Client: How does a nanobody hold on to helices rich in alanine and glycine, with only scattered larger side chains to grasp or hydrogen-bond? That is the problem at this site on a bacterial phage tail protein.

Target: MSKKPKTFKTLSLNTLPKVTAASLVEVVEVPEFGEGMTVNARPLTVEYHSLLGMYLAMMGVDANQNGGQPPKHAAAAYQAMNAALGSYDDDGNLVFGVTPDEAIVRVRSLPAQYGPAIRRISAVVTRLTGNNNPQRSVEEAEKN

Starting nanobody: EVQLVESGGGLVQAGGSLRLSCVASGITLKDSIIAWYRQPPGNERDWVATIYHSYEAPADSVKGRFTVSRDNAKNTLYLQMNSLEPEDTATYYCWDFLNEIWGQGTLVTVSS

The predicted pose of the binder on its target:
């Protein structure tokens, strides 16, 4: 017992990060929607990340039912989902819809001229979601 | 230019384990969606697993036996295959979802 660290800290409600913290939000310019237009990109929430993960799993299942061919346009669908679920206005509301499902449908229905904005937002949301992504196992982390 | 290079394939007896590697260049794996596929001899490709950040979705046929992981410092994805069976014999490919790029493949043969 004396050799184990006893300095662990307990997470509390008061120490949870704010969703608007600067390290969790990045402004993305979207001039395709008008000069000077921006959105606030955020990492996907636990729920939205899980929803995207389920979609990615479904695409793998569909590939197996289609001769092992990855679905066409899957990258565009992924990018649309990221932009839909990770774009917020200054009031903390989703930009592209009132609900997540509405936002996804709206982004996927946008005219092609908006595609570059959607890809730009998606890249930022992906990077923010991956920050602090675990890249080493717990057993590799020998703590002092 | 995006490239994926698989390695680690070989001959292994049933019940054994093997770890495959997929080394990427031209992309950053931390921000990528990579999938493992396999093609048994004389058959079509099968999806094996997808990894996206910490999310992993294995196909039902390998769930509980195969695990995907990555080493971002080496820009390398791993497929740990345990409890191998002869039906796992295949050429294994990694596939980059966003760029739609395949690796060259690495052959795994599981003998009884």
């Amino acid at each position: 017992m004396s050799k184990k660290p006893k300095t662990f800290k307990t997470l509390s409600l008061n120490t949870l990060p704010k969703v608007t913290a600067a390290s969790l939000v990045e402004v993305v310019e979207v001039p395709e929607f008008g000069e000077g237009m921006t959105v606030n990109a955020r990492p996907l929430t636990v729920e939205y990340h899980s929803l995207l993960g389920m979609y990615l799993a479904m695409m793998g299942v569909d590939a197996n039912q289609n001769g092992g061919q990855p679905p066409k346009h899957a990258a565009a669908a992924y990018q649309a989902m990221n932009a839909a679920l990770g774009s917020y206005d200054d009031d903390g509301n989703l930009v592209f819809g009132v609900t997540p499902d509405e936002a996804i449908v709206r982004v996927r229905s946008l005219p092609a001229q908006y595609g570059p904005a959607i890809r730009r937002i998606s890249a930022v949301v992906t990077r923010l979601t991956g920050n602090n992504n675990p890249q080493r196992s717990v057993e590799e982390a020998e703590k002092n | 230019e995006v490239q994926l290079v698989e390695s680690g394939g070989g001959l292994v007896q049933a019940g054994g384990s093997l770890r495959l590697s997929c080394v990427a260049s031209g992309i950053t794996l931390k921000d990528s969606i990579i999938a493992w596929y396999r093609q048994p001899p004389g058959n079509e490709r099968d999806w094996v697993a997808t990894i996206y950040h910490s999310y992993e979705a294995p196909a039902d046929s390998v769930k509980g036996r195969f695990t995907v992981s990555r080493d971002n410092a080496k820009n390398t994805l791993y497929l740990q295959m345990n409890s191998l069976e002869p039906e796992d014999t295949a050429t294994y490919y990694c596939w980059d979802f966003l760029n739609e790029i395949w690796g060259q493949g690495t052959l795994v043969t599981v003998s009884s």

Consultant: We can take it variant by variant, comparing each with the working design, the best so far. All structures and outcomes here are computed, not measured. Numbering runs sequentially along each chain, without an antibody scheme.

Client: In binder CDR2, Tyr52 touches target His49, Leu52 and Leu56 and hydrogen-bonds to Tyr78, while binder Tyr55 bonds to the target's Gly53 backbone. Would a Y52P/Y55F variant lose grip?

Consultant: Yes, its predicted grip loosens greatly, and no reliable pose emerges. Proline may distort the loop, and phenylalanine lacks the hydroxyl, but their effects can't be separated.

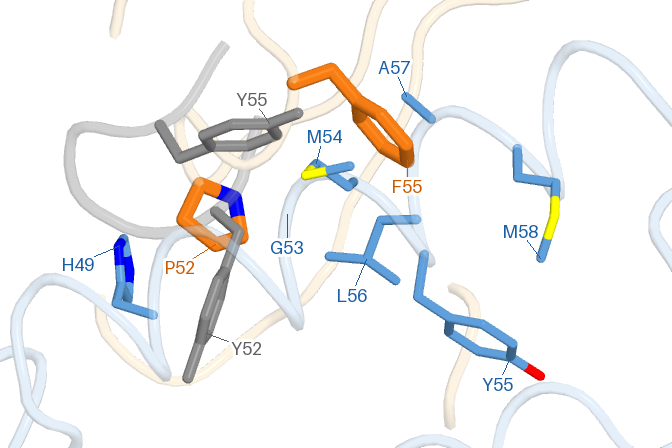
Y52P/Y55F laid onto the earlier pose near target His49, Gly53 and Leu56, with old side chains gray, new ones orange and target residues blue. These views use one predicted model apiece and draw its polar contacts as dashes; the text follows the consensus of the predictions, so the two can differ.

Client: Asp31, in binder CDR1, only grazes target Thr126 and Arg127. Is D31Q likely to strengthen binding?

Consultant: No, it is predicted to weaken it. The binder's placement becomes uncertain. Perhaps the negative charge is useful near target Arg127.

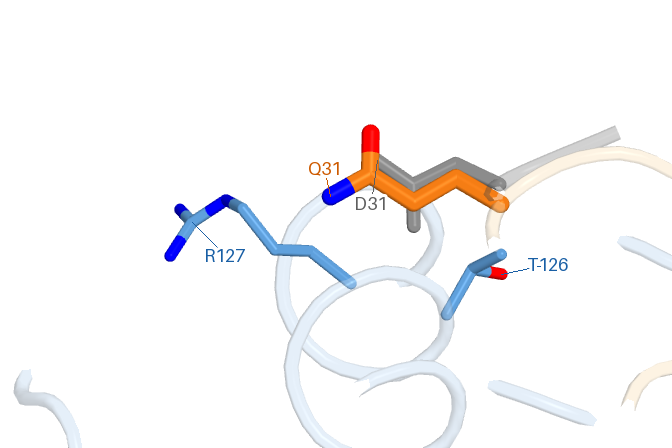
D31Q beside target Thr126 and Arg127.

Client: Phe97, in binder CDR3, lies against target Leu56, Met59, Ala74, Ala75 and Tyr78. Characterise the effect of F97L.

Consultant: Strongly favourable: predicted binding improves, and F97L enters the working design. Leucine keeps contact with target Ala74, Ala75 and Tyr78, although binder His53 and Tyr55 lose their bonds to the target backbone at Gly130 and Gly53. A smaller hydrophobic group may sit more comfortably here.

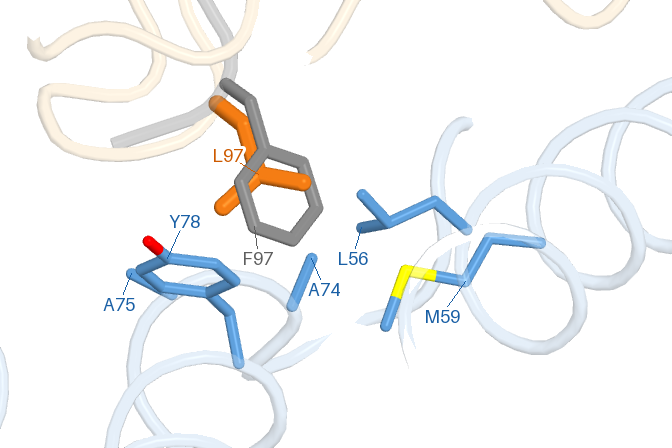
F97L among target Leu56, Met59, Ala74, Ala75 and Tyr78.

Client: Binder Tyr52 touches target His49, Leu52, Leu56 and Tyr78. Its neighbour His53 meets target Thr129 and Gly130 and bonds to the Thr126 backbone. Is Y52G/H53F likely to make the binder stickier?

Consultant: No, it is predicted to be far less sticky. Glycine makes no lasting contact, phenylalanine shifts to target His49, and binder Trp47 leaves target Ala57. Losing both sets of CDR2 contacts probably explains it.

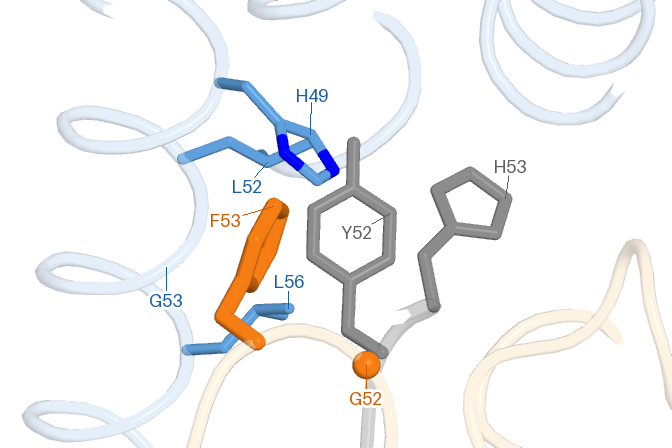
Y52G/H53F near target His49, Leu52 and Leu56, with the old binder laid onto the new pose.

Client: Ile33, in binder CDR1, rests on target Leu56 and Tyr78. Would I33H lose grip?

Consultant: Yes, the modelled grip loosens. Histidine keeps target Leu56 but loses Tyr78, which may outweigh new hydrogen bonds from binder Tyr52 to target His49 and Asn82.

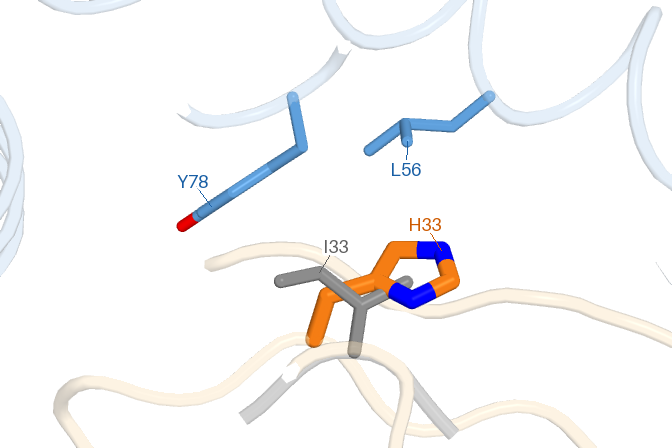
I33H beside target Leu56 and Tyr78.

Client: Binder Leu97 sits against target Ala74, Ala75 and Tyr78. Is L97T likely to strengthen binding?

Consultant: No, predicted binding is much weaker. Threonine just brushes the two alanines, though binder Tyr55 regains its bond to target Gly53. Threonine seems too short and polar for this patch.

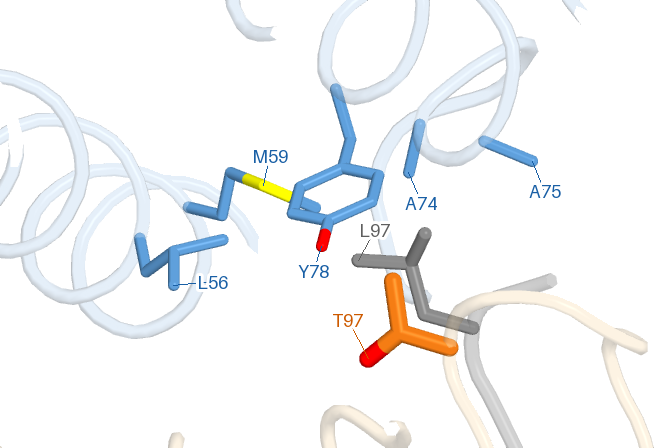
L97T near target Ala74, Ala75 and Tyr78.

Client: Glu100, in binder CDR3, hardly reaches target His73, Ala74 and Ala75. How would you characterise E100M?

Consultant: Very unfavourable: computed binding suffers, and there is no dependable pose. The glutamate's faint contacts don't explain so large a loss.

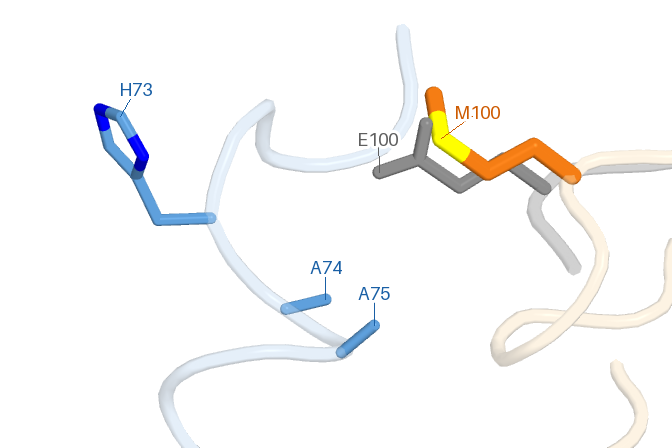
E100M beside target His73, Ala74 and Ala75.

Client: Leu98, in the same binder loop, leans on target Ala75 and Tyr78. Is L98A likely to be stickier?

Consultant: No, expect it to be much less sticky. Alanine only skims target Ala75. Binder Tyr55 recovers its bond to target Gly53, but binder Trp47 loses target Ala57. Leucine's nonpolar reach probably matters.

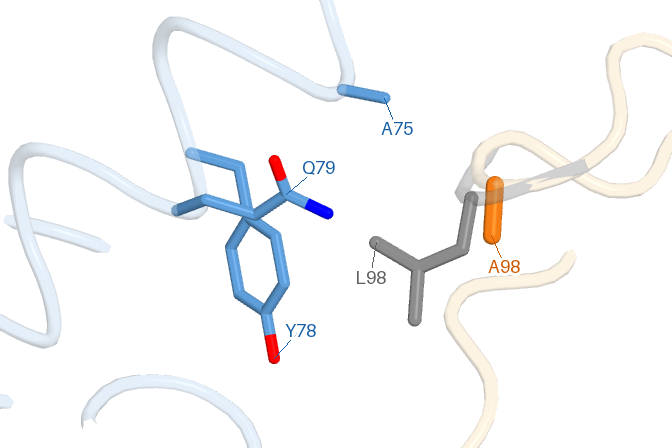
L98A near target Ala75, Tyr78 and Gln79.

Client: Binder Tyr55 lies over target Gly53. If Y55N were made, would it lose grip?

Consultant: No, its predicted grip tightens, so Y55N joins the working design. Asparagine meets target His49, to which binder His53 now hydrogen-bonds while leaving target Thr126. Binder Tyr52 trades target Leu52 and Tyr78 for Gly53. The compact polar side chain may let the loop settle around the target histidine.

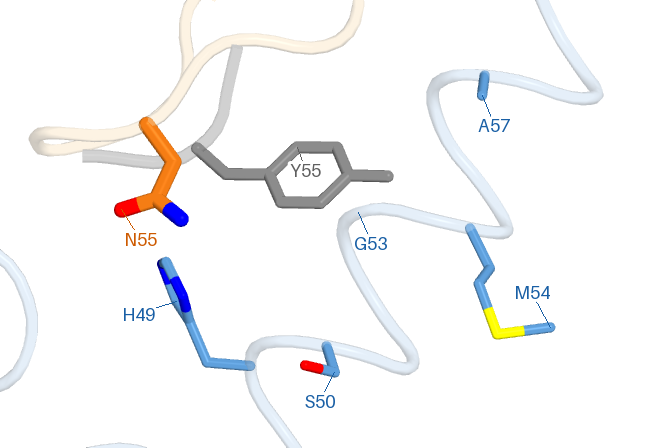
Y55N near target His49 and Gly53.

Client: Binder Tyr52 now touches target His49, Gly53 and Leu56. Is Y52H likely to strengthen binding?

Consultant: No, the prediction is weaker binding. Histidine touches target Leu52 and Leu56 and bonds to Tyr78. Binder His53 regains target Thr126, and binder Asn55 bonds to target His49. These gains leave the result unexplained, though position 52 does lose its own contact with that histidine.

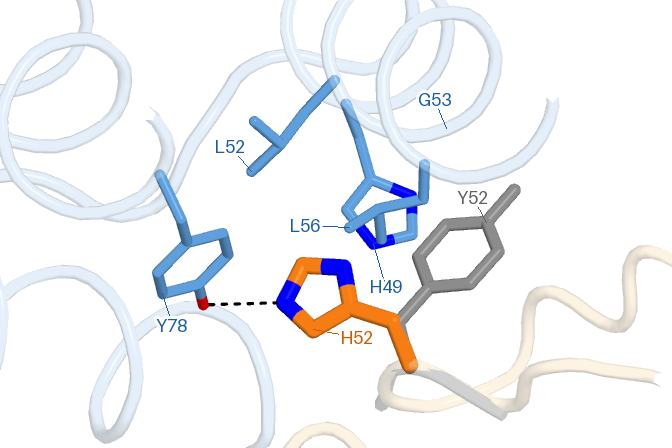
Y52H among target His49, Leu52, Leu56 and Tyr78.

Client: Binder Ile33 contacts target Leu56 and Tyr78, and binder Tyr52 still meets target His49, Gly53 and Leu56. Characterise I33T/Y52E.

Consultant: Favourable: modelled binding improves, and both edits are carried forward. Both new side chains touch target Leu56 and Tyr78, with threonine hydrogen-bonding to Tyr78 and glutamate to His49. Binder Asn55 bonds to that histidine's side chain and backbone, while binder His53 leaves it for target Thr126. This polar network plausibly helps, but neither edit can be credited alone.

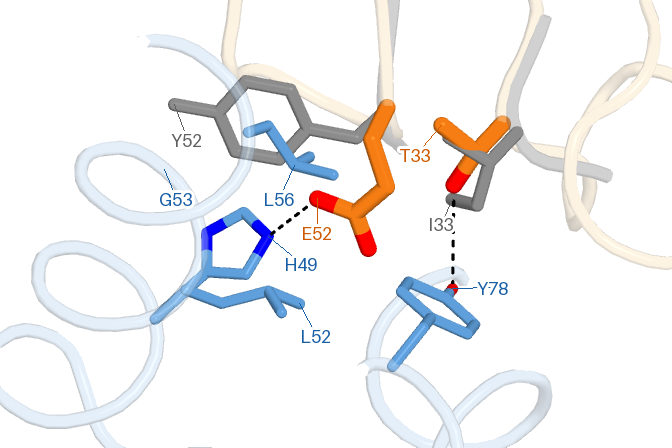
I33T/Y52E beside target His49, Leu56 and Tyr78.

Client: Binder Asp31 skims target Thr126, Arg127 and Gly130, and binder Leu97 now contacts target Met59, Ala74, Ala75 and Tyr78. Is D31T/L97F likely to be stickier?

Consultant: No, it is predicted to be far less sticky, with no trustworthy pose. Undoing the helpful leucine and removing the charge could both contribute.

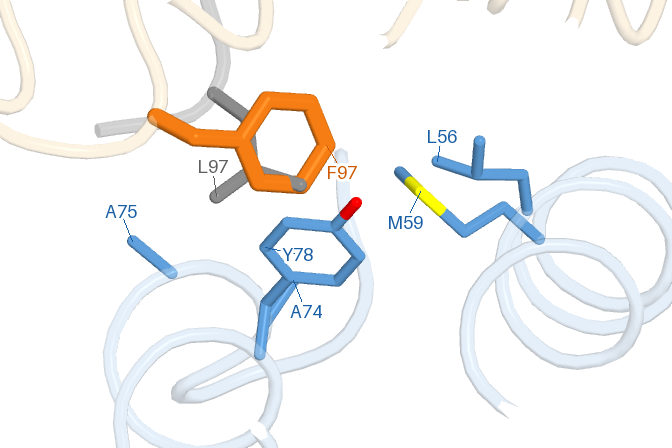
The L97F edit near target Met59, Ala74, Ala75 and Tyr78.

Client: The binder's Ala57, in CDR2, touches the target's own Ala57. Would A57R lose grip?

Consultant: Yes, the computed grip loosens sharply, and the pose is unresolved. A long, charged side chain probably can't fit where two alanines meet.

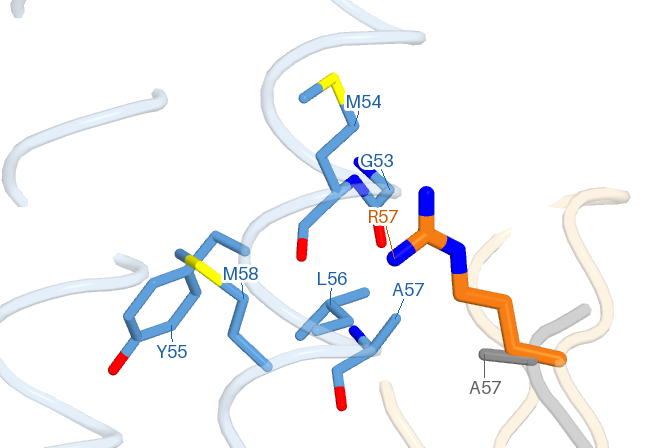
A57R laid onto the earlier pose near target Gly53, Leu56 and Ala57.

Client: Binder Asn55 bonds to target His49 and touches Gly53, while binder Leu97 covers the patch around target Ala75. Is N55W/L97H likely to strengthen binding?

Consultant: No, it is expected to weaken it greatly. No convincing pose appears. Tryptophan may disrupt the hydrogen bonds, and histidine may be too polar for the patch.

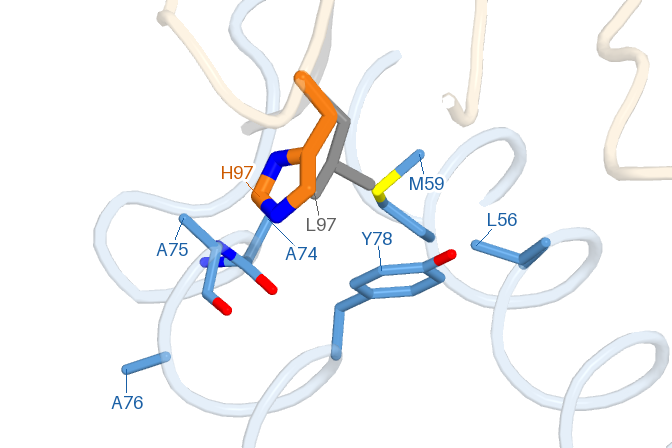
The L97H edit laid onto the earlier pose near target Met59, Ala75 and Tyr78.

Client: Binder Asp31 lies at the fringe by target Arg127, and Thr50, in binder CDR2, grazes target Leu56. Characterise D31S/T50Y.

Consultant: Very unfavourable: predicted binding suffers, and the binder can't be placed reliably. Tyrosine might crowd the helix, or the lost charge might matter.

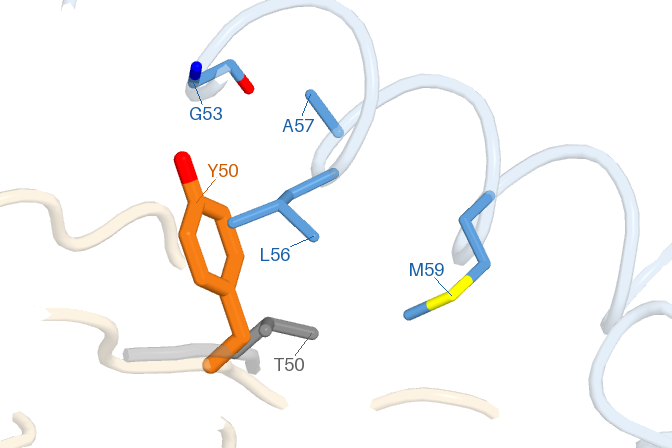
The T50Y edit laid onto the earlier pose near target Leu56, Ala57 and Met59.

Client: Binder His53 bonds to the target's Thr126 backbone and touches Thr129 and Gly130. Is H53Y likely to make it stickier?

Consultant: No, it is modelled as much less sticky. Tyrosine retains only target Gly130, suggesting that the larger ring can't reproduce histidine's bonding geometry.

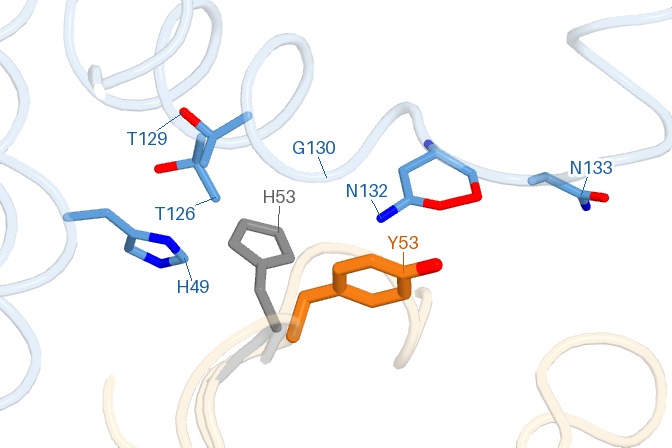
H53Y near target Thr126, Thr129 and Gly130.

Client: Binder Asn55 engages target His49 and Gly53, and binder Leu98 now rests on target Ala75 and Gln79. Would N55G/L98P lose grip?

Consultant: Yes, its predicted grip loosens greatly, leaving no clear pose. Glycine removes the bonding amide and proline may bend CDR3, so either could be responsible.

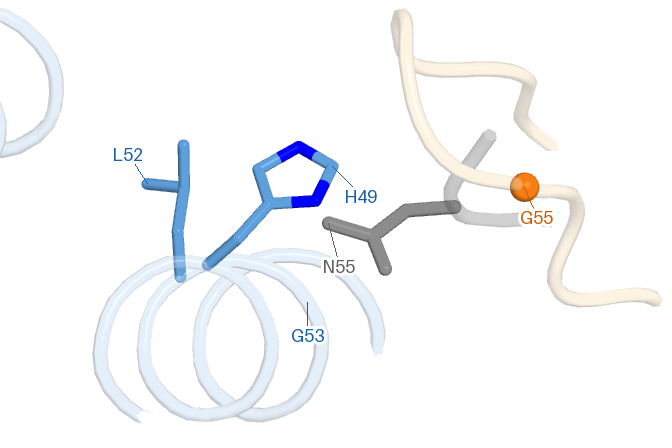
The N55G edit laid onto the earlier pose near target His49, Leu52 and Gly53.

Client: Binder Asp31 brushes target Thr126, Arg127 and Gly130, and binder His53 bonds to that threonine's backbone. Is D31I/H53F likely to strengthen binding?

Consultant: No, computed binding is far weaker. Isoleucine grazes target Thr126, while phenylalanine touches His49, Thr126, Thr129 and Gly130 without hydrogen-bonding. Binder Glu100 gains target Ala75, but binder Asn55 and Leu97 lose target Gly53 and Ala74 respectively. The missing bond and missing charge are both plausible causes.

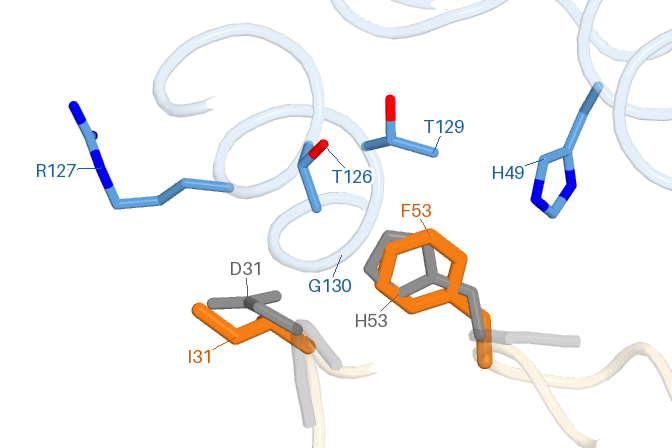
D31I/H53F near target His49, Thr126, Arg127 and Gly130.

Client: Which design comes out best overall?

Consultant: The one carrying I33T/Y52E/Y55N/F97L, which has a confidently modelled interface and is predicted to bind far better than the start.

Final design: EVQLVESGGGLVQAGGSLRLSCVASGITLKDSTIAWYRQPPGNERDWVATIEHSNEAPADSVKGRFTVSRDNAKNTLYLQMNSLEPEDTATYYCWDLLNEIWGQGTLVTVSS

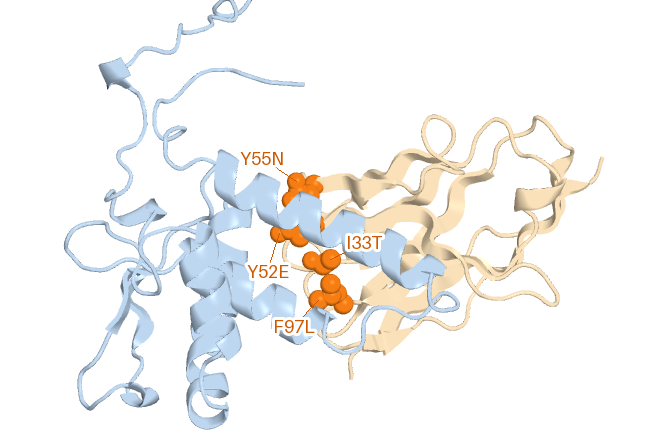
The whole final complex, with the target pale blue, the binder pale orange and the side chains that differ from the start as orange spheres.

Client: What does this target want from a binder?

Consultant: The predictions favour leucines at binder positions 97 and 98, covering the surface around target Ala75. In CDR1 and CDR2 they favour well-placed hydrogen bonds: binder Thr33 to target Tyr78, binder Glu52 and Asn55 to target His49, and binder His53 to the target's Thr126 backbone. The threonine and glutamate are supported only as a pair.

Binder Tyr37, Trp95 and Trp102 also gather around target Pro70, and binder Trp47 meets target Gly60 and Asn64, though no variant tests those positions.

The predictions also favour keeping binder Ala57 small and retaining Asp31 and Glu100, despite the light contacts of those two acids. They argue against larger rings at binder position 53, histidine at 33 or 52, an aromatic or short polar side chain at 97, and trimming 98 to alanine.